Substitutions in a nanobody against a Tetrahymena monooxygenase family protein

The target was an antibiotic biosynthesis monooxygenase family protein from Tetrahymena thermophila.

Target sequence: MADQKLRIVATIKVKPESRDQNLVNAFKALVEETKKEEGNISYILHNDVKDPNTFVFVEEWRSPADIEKHMKSPHFTGFVGKLKAHLVAAPQIVTIRPLL

Starting nanobody, numbered sequentially along the chain: DVQLVESGGGLVQPGGSLRLSCAASGDIALIRSTGWYRQAPGKQRELVATISIIGRIKYADSVKGRFTISRDNAKNTVYLQMNSLRPEDTAVYYCNAKMLGQGDDSEGYWGQGTLVTVSS

Backbone model:
Amino acid sequence: MADQKLRIVATIKVKPESRDQNLVNAFKALVEETKKEEGNISYILHNDVKDPNTFVFVEEWRSPADIEKHMKSPHFTGFVGKLKAHLVAAPQIVTIRPLL
Amino acid sequence: DVQLVESGGGLVQPGGSLRLSCAASGDIALIRSTGWYRQAPGKQRELVATISIIGRIKYADSVKGRFTISRDNAKNTVYLQMNSLRPEDTAVYYCNAKMLGQGDDSEGYWGQGTLVTVSS
Repeated sequence: MADQKLRIVATIKVKPESRDQNLVNAFKALVEETKKEEGNISYILHNDVKDPNTFVFVEEWRSPADIEKHMKSPHFTGFVGKLKAHLVAAPQIVTIRPLL
Repeated sequence: DVQLVESGGGLVQPGGSLRLSCAASGDIALIRSTGWYRQAPGKQRELVATISIIGRIKYADSVKGRFTISRDNAKNTVYLQMNSLRPEDTAVYYCNAKMLGQGDDSEGYWGQGTLVTVSS
């Protein structure tokens, strides 16, 4: 089975009291390190237009194996370790590919 | 934290089938991968199969073509369908979950295990 490009949409909702510049800086550091990964095609963080406490990553990866490597990286594991206390709910992660 | 409960073990004849279940509760949305491991008497625990949060599956060579791992997200349960069982498959089978924020060398969370005995 050949590895294929894959896209991820990850939705993260944080507590209102956790939404500050330190959190934004932590997201920024994650984005900067993730873009250095050879398998990362794009990695863009968004805010929900109506809810500043909801963040959405839209990602594209060269292969599923590259996504798994990313999830084991120090920059990802370190970030998740710090983020967990700030979540209102479990992150929603959807893996997708173009239909048309 | 995550709690894992295995079920479905038992005594079966060679050539028979069993289906193991690993039901998860707690912080289940933070699970990065779930795996089945087994430990026969006097041997080291070995990987049998894994399924990741993105659906990527791996098998040990010794079980390829005979065992199938699957996940039912609605029930928060990972299954191991074991077909064409051999006496060599006799072991305690353990479920393990690795979490987002942990590498593969982390201990993760383990269930208590379920015994599979393949004997005529």

Every structure and binding effect described here was predicted by computation, not measured.

The first mutant carried Arg56→Lys in the nanobody's CDR2. The arginine had rested against target Pro64, Ala65 and Glu68, forming a salt bridge with the glutamate. The substitution was predicted to destabilize the complex, and the starting sequence remained the working design. The mutant could not be placed reliably on the target. Since lysine keeps the charge, arginine's reach or broad guanidinium group probably mattered.

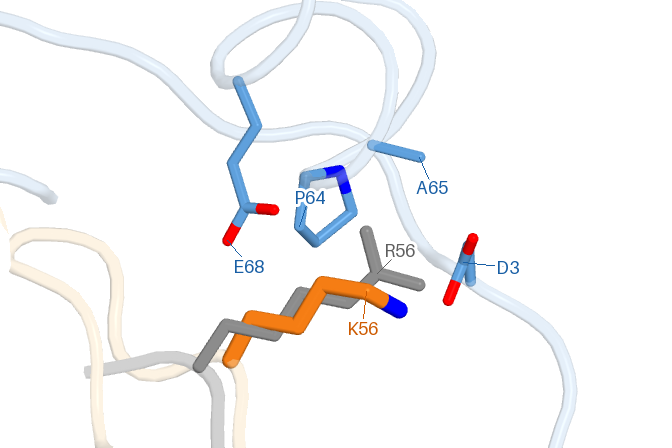
Arg56→Lys beside target Pro64, Ala65 and Glu68, with the old side chain gray, the new one orange and target residues blue. Throughout, dashed lines are the polar contacts of just the one model drawn; the text follows the consensus of the predictions, so the two can differ.

In CDR3, Gly101→Arg replaced a residue that only grazed target Phe76, Thr77 and Val80. This was predicted to be harmful and was dropped. The arginine merely brushed target Thr77. Binder Ile53, Ile54 and Leu100 gained contacts, but binder Arg32 left target Met71 and Lys72, and binder Ser52 lost its hydrogen bond to target Glu68, suggesting an unfavorable shift in position.

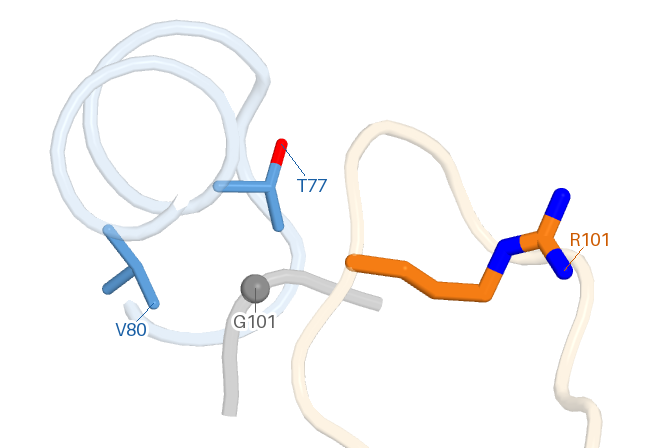
Gly101→Arg near target Thr77 and Val80.

The next mutant combined Arg32→Phe, Ser52→Thr and Ile53→Thr. Arg32 had lain against target Met71 and Lys72, Ser52 had hydrogen-bonded to target Glu68, and Ile53 had also met Met71. Strong destabilization was predicted, and the set was discarded. No dependable binding arrangement emerged, so the structure could not show which substitution was responsible.

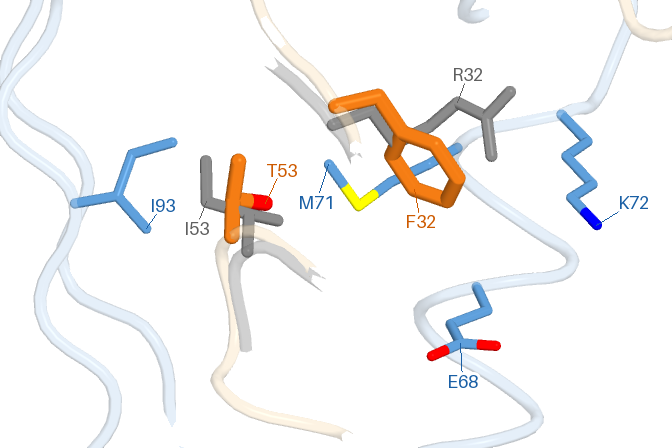
Arg32→Phe and Ile53→Thr with target Glu68, Met71, Lys72 and Ile93.

Ala29→Gly removed a CDR1 methyl group from a residue in slight contact with target Ala90. It was predicted to stabilize the complex, and this mutant became the working design. The glycine lightly touched target Ala90 and Pro91, too small a difference to explain the gain. Its greater backbone freedom may have let the loop settle more comfortably.

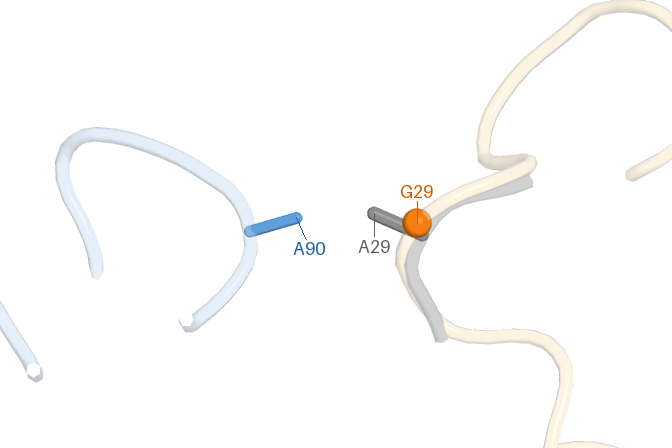
Ala29→Gly near target Ala90.

Ile57→Lys altered a CDR2 residue with no persistent target contact. The substitution was predicted to be harmless but no improvement, and isoleucine was retained. The lysine also stayed clear of the target, which probably explains why such different side chains were interchangeable.

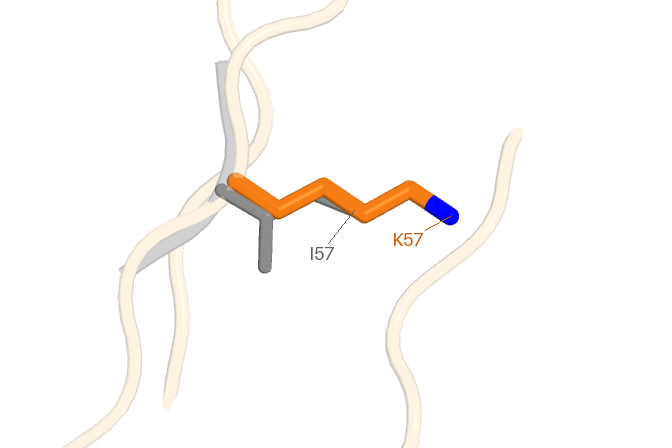
Ile57→Lys, with no target residue close enough to draw.

Arg32→Leu removed a positive charge from CDR1, where the arginine had touched target Met71 and Lys72 despite sharing the lysine's charge. The prediction was a markedly less stable complex, so arginine stayed. Leucine reached only Met71, and binder Arg56 lost contact with target Pro64. The long arginine side chain apparently contributed more through packing than it cost in repulsion.

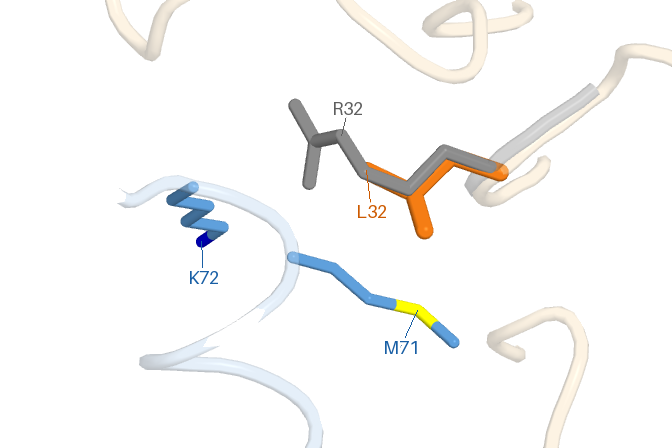
Arg32→Leu beside target Met71 and Lys72.

Leu30→Phe, Ile53→Leu and Ile54→Phe were made together. Leu30 had contacted target Ala90, Ile53 target Met71, and Ile54 target Pro64, Ile67, Glu68 and Thr95. The combination was predicted to be very harmful and was abandoned. Phe30 spread across target Lys84, Leu87, Ala90 and Pro91, whereas Leu53 only skimmed target Ile93. Phe54 met target Leu6, Ile8, Ile67, Met71 and Ile93, giving up Pro64, Glu68 and Thr95. The rearranged CDR2 contacts may have been costly, although no substitution was tested separately.

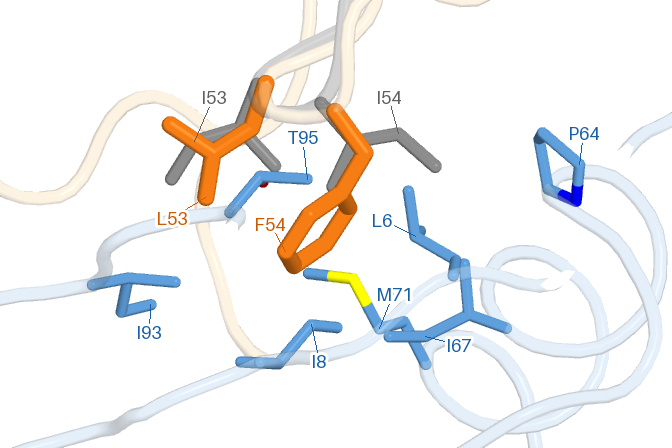
Ile54→Phe and Ile53→Leu among target Leu6, Ile8, Pro64, Ile67, Met71, Ile93 and Thr95.

Leu100→Phe enlarged the CDR3 side chain that sat against target Phe76. It was predicted to destabilize the complex severely and was not kept. The ring added contacts with target Met71 and Val80, but binder Leu30 moved from target Ala90 to Lys84, binder Arg32 lost target Lys72, and binder Ile54 lost target Glu68. Accommodating the ring seems to have disturbed the other loops.

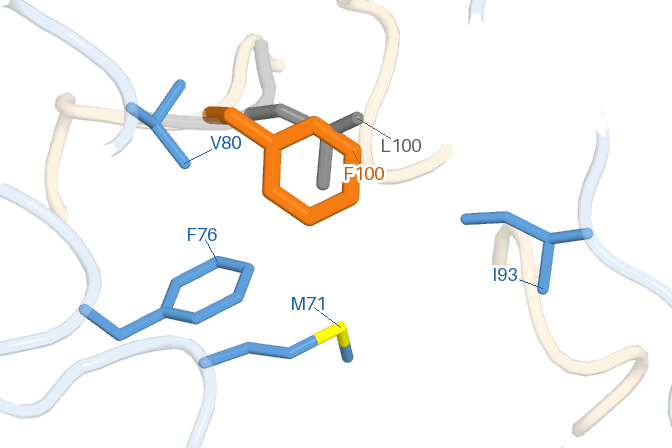
Leu100→Phe with target Met71, Phe76, Val80 and Ile93.

Arg32→Ser put a small polar residue in place of the arginine spanning target Met71 and Lys72. A large loss of stability was predicted, leaving the working design unchanged. Serine made no lasting contact, and binder Arg56 again left target Pro64. Together with the leucine mutant, this suggested that the position needed length.

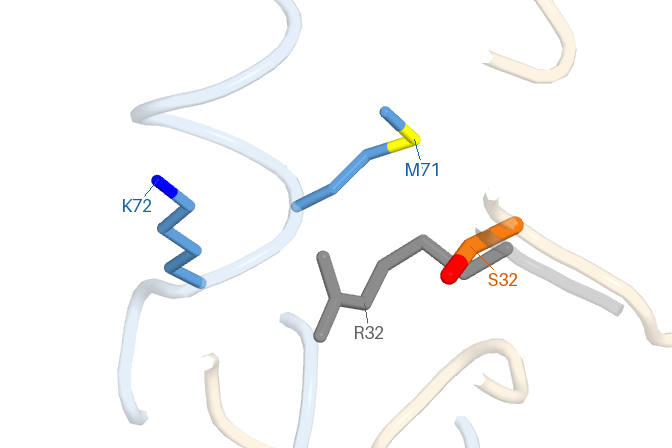
Arg32→Ser near target Met71 and Lys72.

Leu30→Trp introduced a large aromatic group where leucine had contacted only target Ala90. Predicted to be helpful, it joined Gly29 in the working design. The tryptophan covered target Lys84, Leu87, Ala90 and Pro91, and its broad ring probably buried more of this largely nonpolar patch. Phe30 had reached the same residues, so its companion substitutions may have masked a benefit.

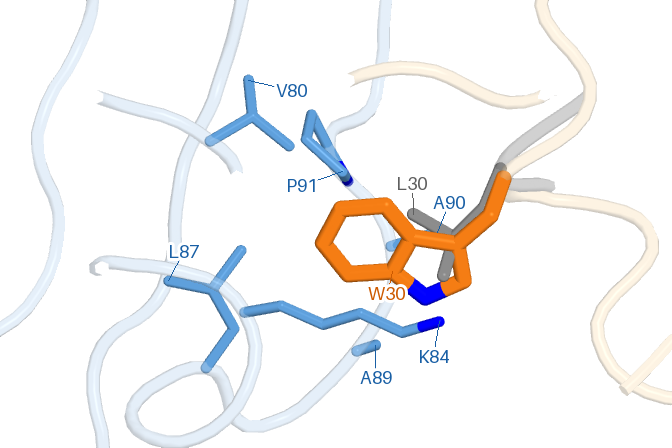
Leu30→Trp with target Val80, Lys84, Leu87, Ala89, Ala90 and Pro91.

Trp30→Glu was then combined with Ser52→Asn and Gly55→Tyr. Trp30 had covered the patch around target Leu87, Ser52 had bonded to target Glu68, and Gly55 had no regular partner. This mutant was predicted to be far less stable and was set aside. Glu30 kept only target Ala90, Asn52 preserved the hydrogen bond, and Tyr55 found no partner. Binder Arg32 and Ile54 also lost contacts. Losing the aromatic cover was a plausible cause, though it was not isolated.

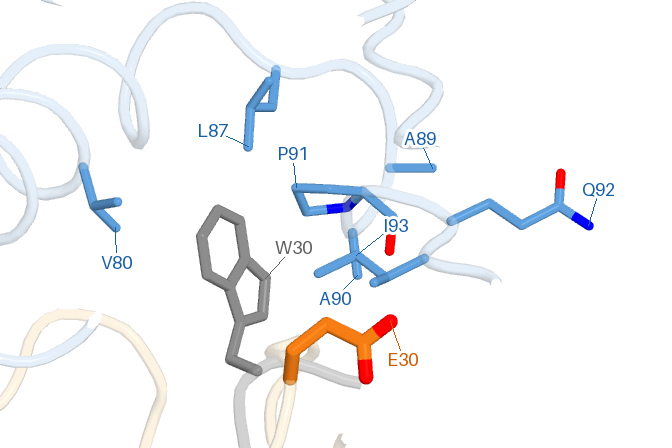
Trp30→Glu near target Val80, Leu87, Ala90, Pro91 and Ile93.

Another mutant carried Ile54→Leu, Gly55→Asn and Lys58→Ser. Ile54 had touched target Pro64, Ile67, Glu68 and Thr95, Gly55 had been free of contacts, and Lys58 had lain near the like-charged target Lys72. Together they were predicted to be harmful, and none was adopted. Leu54 retained only Ile67 and Glu68, while Asn55 and Ser58 did not engage the target. Any relief of repulsion may have been outweighed by poorer packing at position 54.

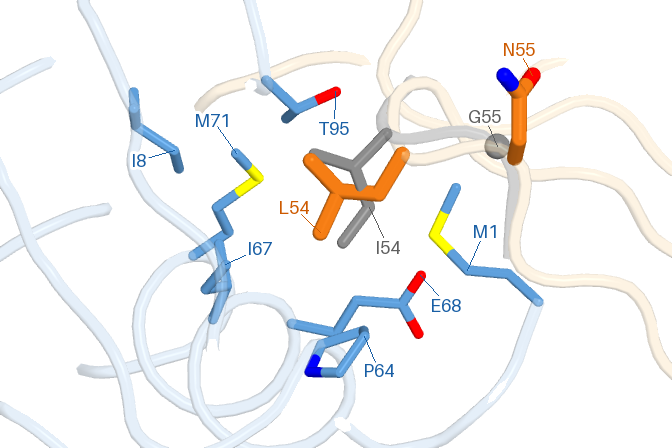
Ile54→Leu and Gly55→Asn with target Pro64, Ile67, Glu68, Met71 and Thr95.

CDR3 next received Gly101→Tyr, Gly103→Pro and Ser106→Asp. Both glycines had brushed target Thr77, Gly101 had also grazed target Val80, and Ser106 had no consistent contact. The set was predicted to stabilize the complex and entered the working design. Tyr101 lay against target Val80 and Lys84, Pro103 still brushed Thr77, and Asp106 remained unengaged. Binder Asp27 gained a salt bridge to target Lys84, while binder Asp104 lost one to target Lys72, and the charge of binder Arg32 was no longer close to that lysine's. Added packing and a stiffer loop could both have helped, but their shares were unknown.

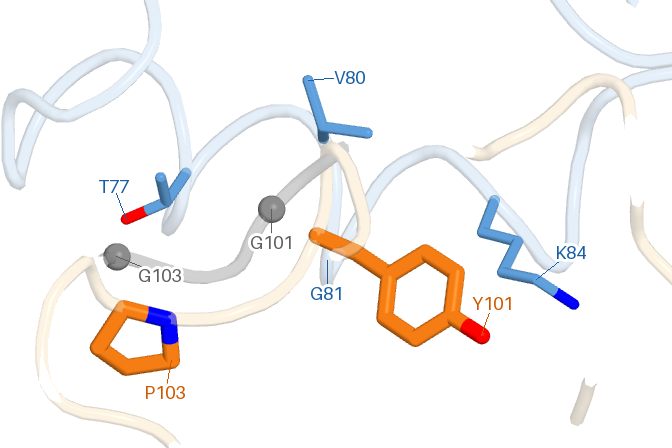
Gly101→Tyr and Gly103→Pro beside target Thr77, Val80, Gly81 and Lys84.

Gly55→Arg, Leu100→Glu and Tyr101→Asp introduced charges together. Gly55 had lacked a partner, Leu100 had met target Phe76, and Tyr101 had met target Val80 and Lys84. The predicted effect was strongly destabilizing, and the mutant was rejected. Arg55 made no steady contact, and Glu100 only skimmed a mostly nonpolar surface. Asp101 kept Val80 and formed a salt bridge with Lys84. Binder Asp27 lost its own bridge, binder Asp104 regained one, and binder Ile54 left target Glu68. The ion pairs probably could not repay the lost hydrophobic packing.

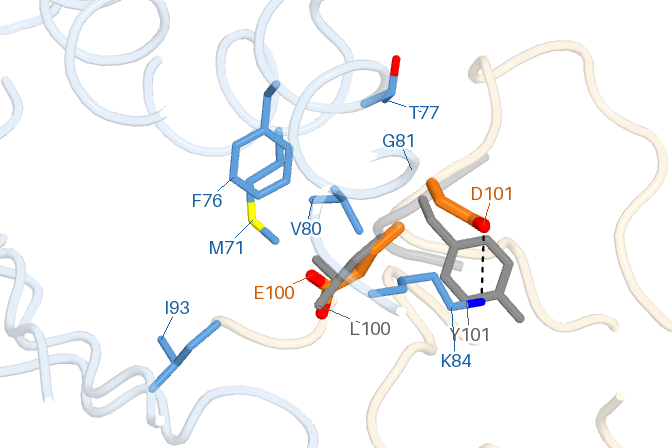
Tyr101→Asp and Leu100→Glu with target Met71, Phe76, Thr77, Val80, Lys84 and Ile93.

Trp30→Ile shrank a side chain that by now touched target Val80 as well as Lys84, Leu87, Ala90 and Pro91. This was predicted to be highly harmful, and tryptophan was kept. Isoleucine just grazed Ala90 and Pro91. Binder Asp27 lost its salt bridge to target Lys84, although binder Asp104 recovered its bridge to target Lys72. Hydrophobicity without a broad surface was apparently insufficient here.

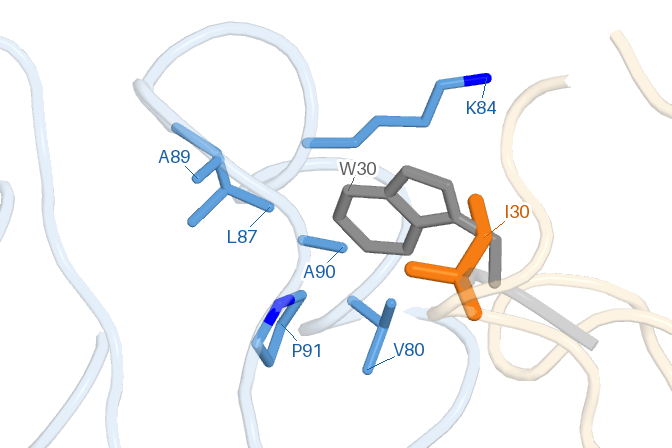
Trp30→Ile with target Val80, Lys84, Leu87, Ala89, Ala90 and Pro91.

Leu100→Ile changed the branching of the side chain against target Phe76. Destabilization was predicted, so leucine remained. Isoleucine kept Phe76 and added target Val80 and Pro91, so the contacts did not explain the loss. Branching next to the backbone may have suited the loop less well.

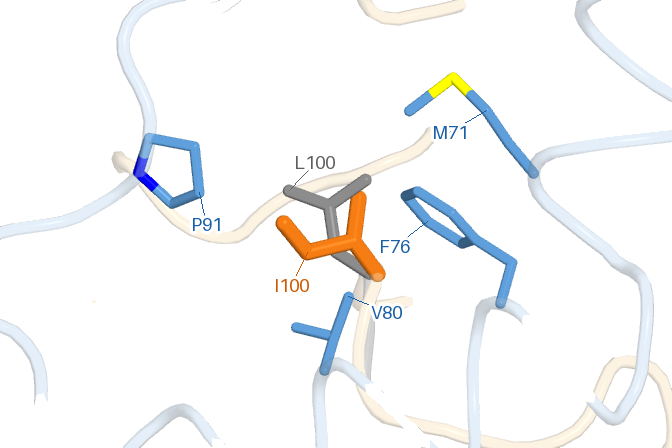
Leu100→Ile with target Met71, Phe76, Val80 and Pro91.

The best design overall carried Ala29→Gly, Leu30→Trp, Gly101→Tyr, Gly103→Pro and Ser106→Asp. It was predicted to form a far more stable complex than the starting nanobody, with a confidently modelled interface.

Final sequence: DVQLVESGGGLVQPGGSLRLSCAASGDIGWIRSTGWYRQAPGKQRELVATISIIGRIKYADSVKGRFTISRDNAKNTVYLQMNSLRPEDTAVYYCNAKMLYQPDDDEGYWGQGTLVTVSS

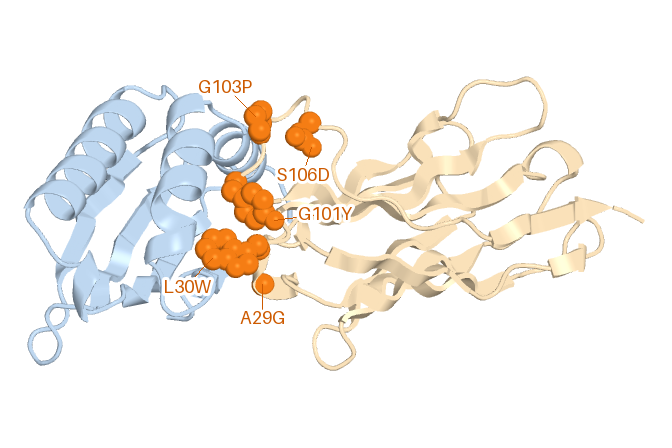
The final complex, with the target pale blue, the nanobody pale orange and side chains that differ from the start as orange spheres.

The predictions favored a binder with a broad aromatic residue at position 30, covering target Val80, Lys84, Leu87, Ala90 and Pro91, and glycine beside it at 29. They favored leucine at 100 against target Phe76 and a long arginine at 32 across target Met71 and Lys72. Around target Glu68, arginine was preferred at binder position 56, with Ser52 supplying a hydrogen bond and Lys58 a further salt bridge in the final model. Binder Ile53 against target Met71, Ile54 between target Pro64, Ile67 and Thr95, and Tyr101 against target Val80 and Lys84 completed the packing, though these choices were tested only in combinations. The predictions argued against smaller side chains at binder positions 30 and 32, lysine at 56, phenylalanine or isoleucine at 100, arginine at 101 and, less certainly, acidic residues on the nonpolar patches. Extra contacts alone did not ensure a predicted gain, particularly when established ones were displaced.